Tuning a nanobody against NusB

The starting design, a 122-residue nanobody, lies against a largely helical surface of NusB, a transcription antitermination protein from Negativicoccus succinicivorans. All structures and outcomes here are model predictions, untested by experiment.

Target: MTRRQARIQALQLLYSHEINPEAEKSVLPDQESSGHDEYAQKIITAVDQNQTAIDVLINRYSKNWNTAQMNKVDLVLLRMAIAESKYIEDEELTPAIIINEALDLTRQYSTDEAVRFVNGVLDAAMKDS

Starting nanobody: QVQLQESGGGLVQAGGSLRLSCAASGRTISDATMGWFRQAPGKEREFVAAVSASGTLRYNADSVKGRFTISRDNAKNTVSLQMNSLKPEDTAVYYCAAIGLDREVRSMQTYWGQGTQVTVSS

Backbone model:
Amino acid sequence: MTRRQARIQALQLLYSHEINPEAEKSVLPDQESSGHDEYAQKIITAVDQNQTAIDVLINRYSKNWNTAQMNKVDLVLLRMAIAESKYIEDEELTPAIIINEALDLTRQYSTDEAVRFVNGVLDAAMKDS
Amino acid sequence: QVQLQESGGGLVQAGGSLRLSCAASGRTISDATMGWFRQAPGKEREFVAAVSASGTLRYNADSVKGRFTISRDNAKNTVSLQMNSLKPEDTAVYYCAAIGLDREVRSMQTYWGQGTQVTVSS
Repeated sequence: MTRRQARIQALQLLYSHEINPEAEKSVLPDQESSGHDEYAQKIITAVDQNQTAIDVLINRYSKNWNTAQMNKVDLVLLRMAIAESKYIEDEELTPAIIINEALDLTRQYSTDEAVRFVNGVLDAAMKDS
Repeated sequence: QVQLQESGGGLVQAGGSLRLSCAASGRTISDATMGWFRQAPGKEREFVAAVSASGTLRYNADSVKGRFTISRDNAKNTVSLQMNSLKPEDTAVYYCAAIGLDREVRSMQTYWGQGTQVTVSS
């Protein structure tokens, strides 16, 4: 599983919870998990453990929007990218790589307007300490 | 187009078990996240469980953790929900969902089944 594929799996699973946000989440890795699943699990765990702090940053930089009103795909994409930037330690993860991967997924799963929106929020949020 | 058909619902006594199945036709589901949702009368549809395309990552709603197990068989193009230790509050119409099937459509496409009734009597 490539890191692109791991991000797609994380996006779909996290999105499935946003369809009904009142449900609490738990992730139970399969005993047959390989190194391919490890990165998807890291993203999901980082989002779940840090969601309040991540959403504060998203709300701060998402002009005229908040997480309750936002398109759910865009919200999950923002959460994942901020989680990768701030809560996953990996020397190969630069802000440029994280933003580019998030925008590629936004192009695939959302709108042209969303690409500009996600880019603007991520650029600001990743510069925030 | 994908068509999802649930089966295995019915009447069961509290403490009992049921196994739901969802058969997909028209397309393979191997690239999609598969999920189960439920809707009780007068309530909103709620998340129950999801499994990744590879079958190796699983989510469960807290209300069913330890009691329900989602699994998939990509060769048979099916997803299943094993439901153990059933409670009256599990009574609902259960829906199968396929999430993220159409990579050429600029949206997160979610396809829904028609639903199957599960009734848990005390």

Numbering runs sequentially along each chain, not by an antibody scheme. CDR1, CDR2, CDR3 and the framework all meet the target stretch from Gln9 to Asn20. CDR2 also reaches target Asp37 and Ile44, and CDR3 the segment from Arg107 to Asp112. Mutations are in the nanobody, and each mutant is compared with the parent, the best design so far.

Would passing over alanine in place of Ser52 mean missing a better binder? Yes, it is predicted to bind better, and it becomes the parent. This CDR2 serine hydrogen-bonds to target Gln9, whereas alanine simply rests against it. A small nonpolar group apparently suits the spot better than a hydroxyl.

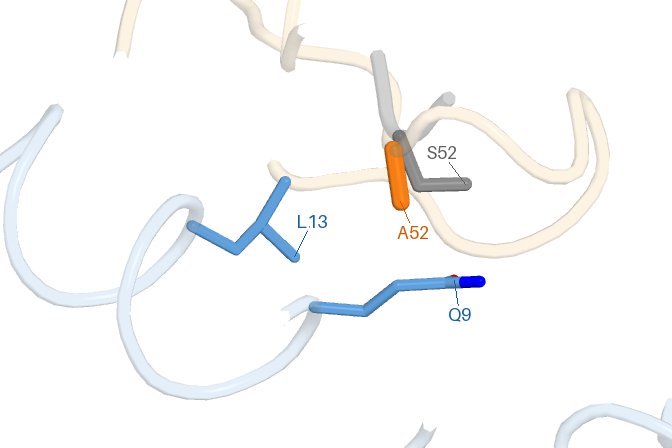
Alanine in place of Ser52 near target Gln9 and Leu13, with the old side chain gray, the new orange and target residues blue. Dashes in these pictures mark polar contacts in a single prediction; the discussion ignores those that don't recur across predictions.

Could leucine in place of Ala32, with aspartate in place of Gly100, weaken the interaction? Yes, the model expects a severe loss and finds no reliable pose. The original CDR1 and CDR3 residues only graze target Gln12, so lost contacts explain little, and neither mutation can be blamed individually.

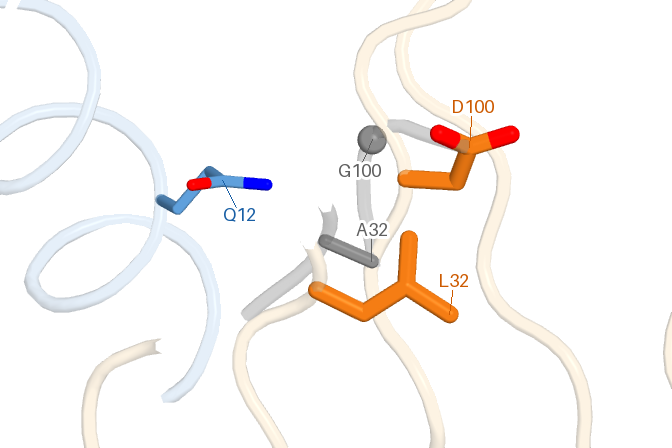
Leucine in place of Ala32 and aspartate in place of Gly100, with target Gln12.

Which way does binding move with lysine in place of Ser54? Neither way appreciably, by prediction, so the parent stays. The CDR2 serine hydrogen-bonds to target Asp37, while lysine only brushes target Gln9 and forms no salt bridge. That hydrogen bond seems dispensable.

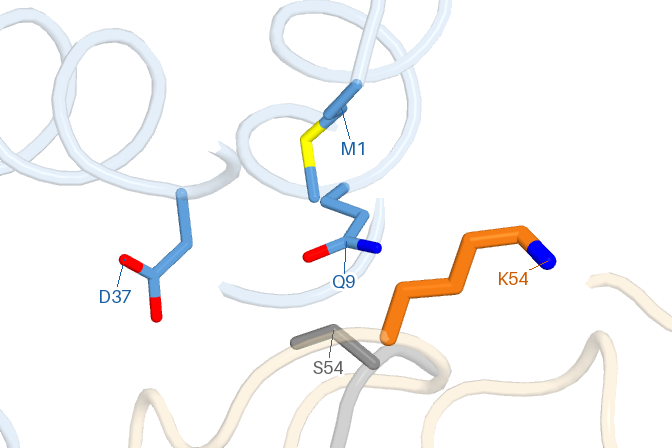
Lysine in place of Ser54, with target Met1, Gln9 and Asp37.

Does tyrosine in place of Met108 compromise binding? Yes, predicted binding suffers badly, and no dependable pose emerges. This CDR3 methionine nestles among target Leu11, Gln12, Tyr15, Val73 and Tyr109. Its flexible chain probably fits a mostly hydrophobic pocket that cannot take a rigid ring with a polar tip.

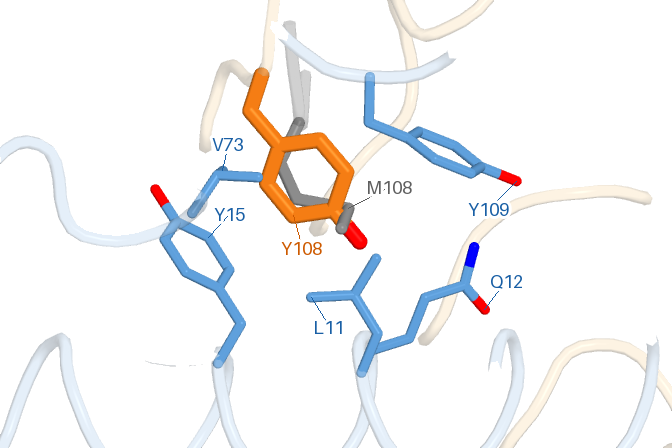
Tyrosine in place of Met108, with target Leu11, Gln12, Tyr15, Val73 and Tyr109.

How does tyrosine in place of Ser54 affect the bound state? It is predicted to destabilise it. Like lysine, tyrosine gives up the bond to target Asp37 and hardly reaches Gln9. Since lysine is tolerated, the ring's bulk may be responsible, though the contacts do not settle this.

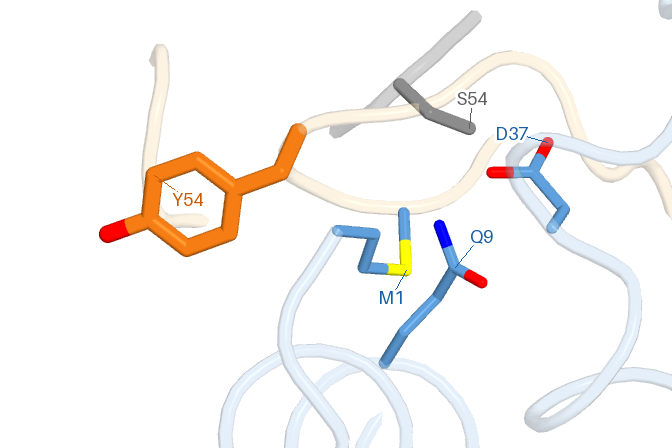
Tyrosine in place of Ser54, with target Met1, Gln9 and Asp37.

Would dropping isoleucine in place of Arg106 cost us a better binder? No, computed binding declines. The CDR3 arginine forms a salt bridge with target Asp112 and hydrogen-bonds to the backbone of target Arg107 and Ser110. Isoleucine makes a backbone bond to Ser110 and touches Thr111, but lacks the positive charge this site seems to favor.

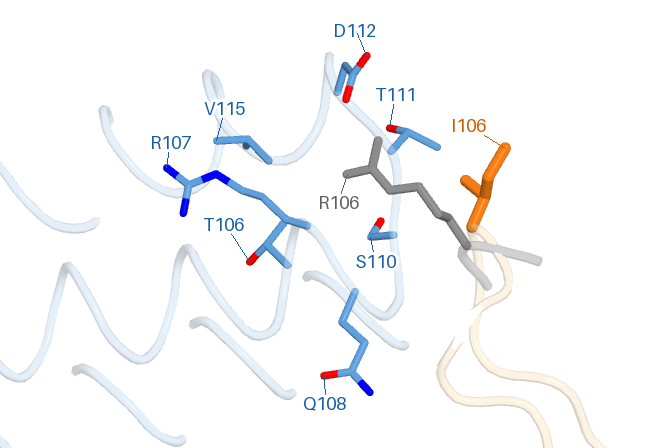
Isoleucine in place of Arg106, with target Arg107, Ser110, Thr111 and Asp112.

Could aspartate in place of Ala52 weaken the interaction? Yes, the predicted weakening is large. Aspartate keeps alanine's contact with target Gln9 and adds a hydrogen bond, but brings a negative charge close to target Asp37. Repulsion and extra size probably outweigh the new bond.

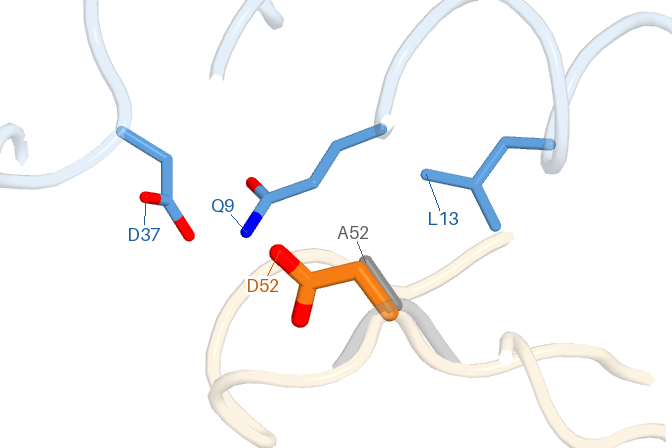
Aspartate in place of Ala52, with target Gln9, Leu13 and Asp37.

In which direction does tryptophan in place of Ala52 shift binding? Steeply downward in the model, which cannot place the nanobody with confidence. The space beside target Gln9 that holds a methyl group is probably far too small for a double ring.

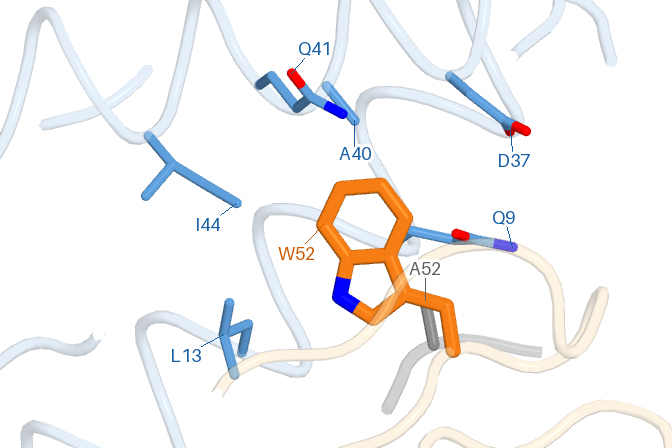
Tryptophan in place of Ala52, with target Gln9, Leu13, Asp37 and Ile44.

Is binding compromised by glycine in place of Ser107? No, it is predicted to strengthen, and this mutant becomes the parent. The CDR3 serine only skims target Gln108, Tyr109 and Ser110, whereas glycine makes a backbone-to-backbone hydrogen bond with Gln108. Its flexibility may let the loop settle closer. The gain comes despite nanobody Arg58 losing a salt bridge to target Asp30.

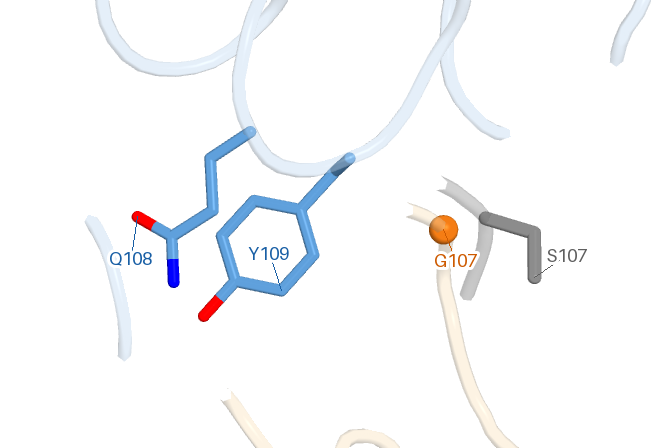
Glycine in place of Ser107, with target Gln108 and Tyr109.

What do tyrosine in place of Ala32 and lysine in place of Arg58 do to the bound state? They are predicted to stabilise it, and both carry forward into the new parent. The mutated residues' contacts do not show why: tyrosine, like alanine, grazes target Gln12, and lysine in CDR2 loses arginine's backbone bond and packing with target Leu28. Elsewhere, nanobody Leu101 and Met108 gain contacts with target Tyr109, so the benefit may be indirect. Neither mutation can be credited alone.

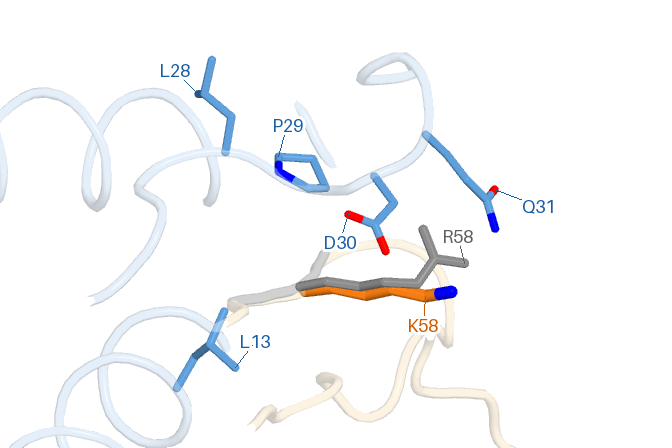
Lysine in place of Arg58, with target Leu13, Leu28 and Asp30.

Would skipping asparagine in place of Leu57 mean overlooking a better binder? No, modelled binding falls. The CDR2 leucine lies against target Leu13, Gln41 and Ile44, while asparagine retains only Ile44, and nanobody contacts with target Glu24 to Ser26 also thin out. A polar amide probably covers this greasy patch poorly.

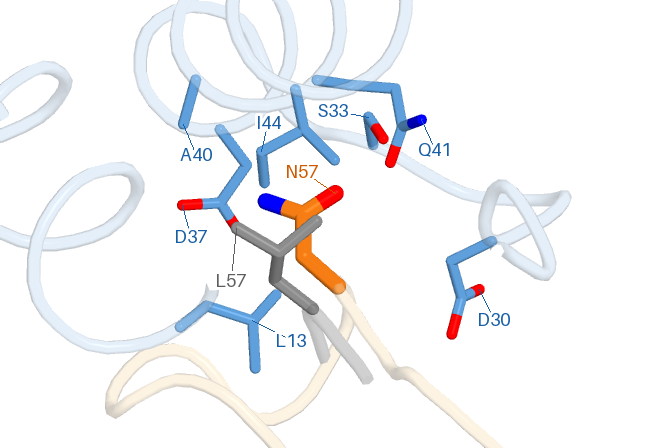
Asparagine in place of Leu57, with target Leu13, Gln41 and Ile44.

Might tyrosine in place of Thr33, with glutamine in place of Ile99, weaken the interaction? Yes, drastically by prediction, leaving no trustworthy pose. The CDR1 threonine hydrogen-bonds to target Gln12 and touches Leu13, and the CDR3 isoleucine covers target Tyr15, Ser16 and Ile19. Crowding at the first site, polarity at the second, or both could be responsible.

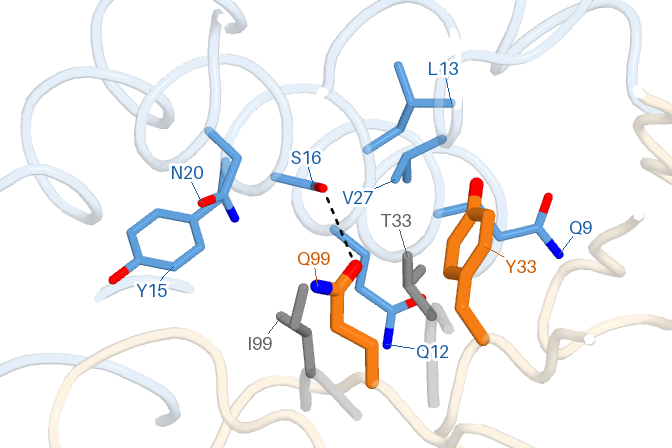
Tyrosine in place of Thr33 and glutamine in place of Ile99, with target Gln12, Leu13, Tyr15 and Ser16.

Which way does binding go with serine in place of Ala52 and tryptophan in place of Tyr59? Sharply down, the model predicts. Serine reverses an earlier gain and now hardly touches target Gln9. The CDR2 tyrosine spans target Leu13, Leu14, Lys25 to Val27 and Ile44, and hydrogen-bonds to Asp48. Tryptophan lacks that bond and meets only Leu13, His17 and Ile44. Both mutations may contribute.

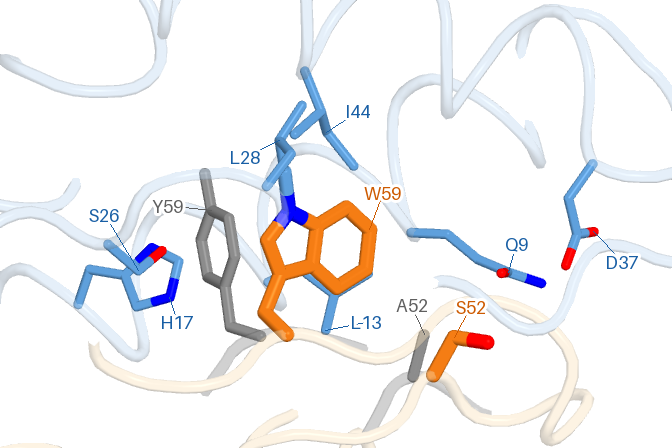
Serine in place of Ala52 and tryptophan in place of Tyr59, with target Gln9, Leu13, His17 and Ile44.

Does leucine in place of Ala52 impair binding? Yes, predicted binding drops heavily. Leucine touches target Leu13 as well as Gln9, but nanobody Ser54 loses a hydrogen bond to Gln9, and Leu57 parts from target Ile44. Even nonpolar bulk seems to push CDR2 out of position.

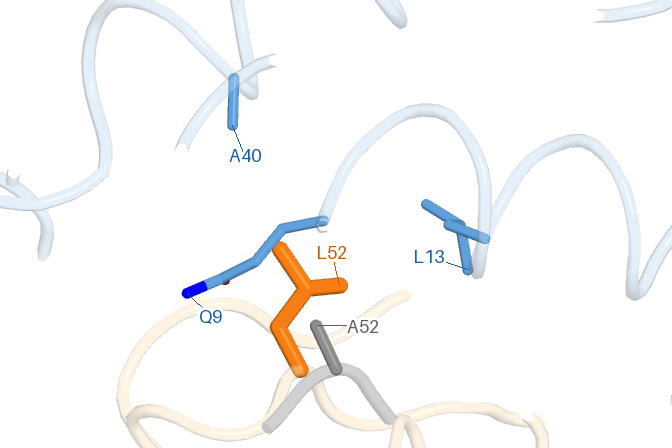
Leucine in place of Ala52, with target Gln9, Leu13 and Ala40.

How does the bound state respond to threonine in place of Ile99? It is strongly destabilised in the model. Of isoleucine's target partners, Tyr15, Ser16 and Ile19, threonine keeps only Tyr15, and nanobody Tyr59 loses its bond to target Asp48. The smaller, more polar side chain probably leaves this patch underfilled.

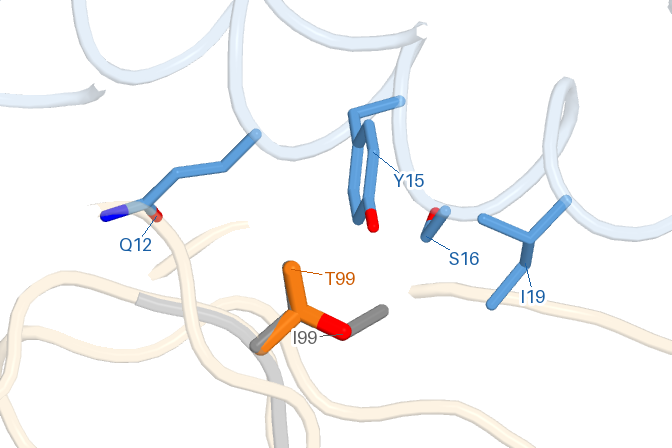
Threonine in place of Ile99, with target Tyr15, Ser16 and Ile19.

Would leaving out phenylalanine in place of Gly107 forfeit a better binder? No, expected binding is far weaker. Glycine's backbone bond to target Gln108 disappears, the ring only brushes target Tyr109, and framework contacts with target Ser16 and Asn20 are lost. As with serine, a side chain here seems to hinder close approach.

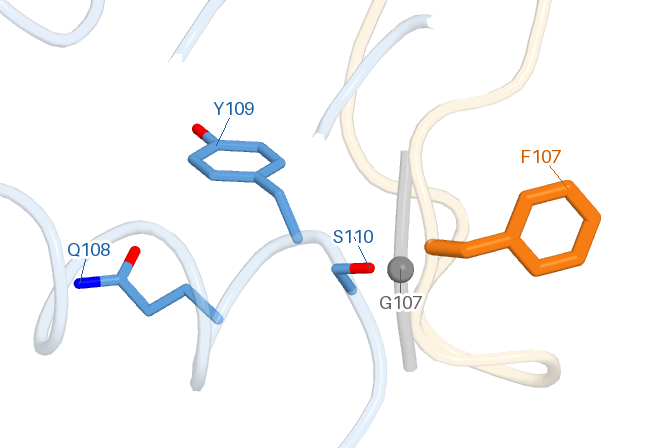
Phenylalanine in place of Gly107, with target Gln108, Tyr109 and Ser110.

The best design overall carries Tyr32, Ala52, Lys58 and Gly107. It is predicted to bind far better than the start, with a confidently modelled interface.

Final nanobody: QVQLQESGGGLVQAGGSLRLSCAASGRTISDYTMGWFRQAPGKEREFVAAVAASGTLKYNADSVKGRFTISRDNAKNTVSLQMNSLKPEDTAVYYCAAIGLDREVRGMQTYWGQGTQVTVSS

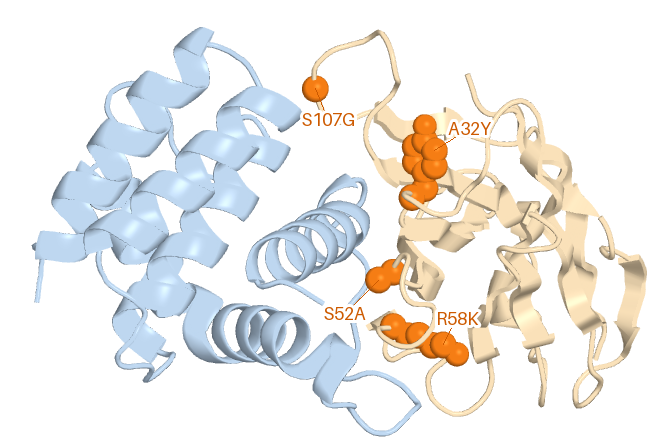
The final complex, with the target pale blue, the nanobody pale orange and the side chains that differ from the start as orange spheres.

For this target, the predictions favor well-fitted nonpolar side chains on the nanobody: Met108 in the pocket by target Leu11, Tyr15 and Val73, Ile99 over target Tyr15 and Ile19, and Leu57 against target Leu13 and Ile44. They favor a positive Arg106 facing target Asp112, alanine at nanobody position 52, and glycine at 107, where the two backbones meet. Nanobody Thr33 and Tyr59, which hydrogen-bond to target Gln12 and Asp48 respectively, look worth keeping, though each is changed only in a double mutant. The same caution applies to the gain from Tyr32 and Lys58. The predictions argue against bulk or negative charge at nanobody position 52, polar replacements at 57 and 99, and aromatic rings at 54, 107 and 108.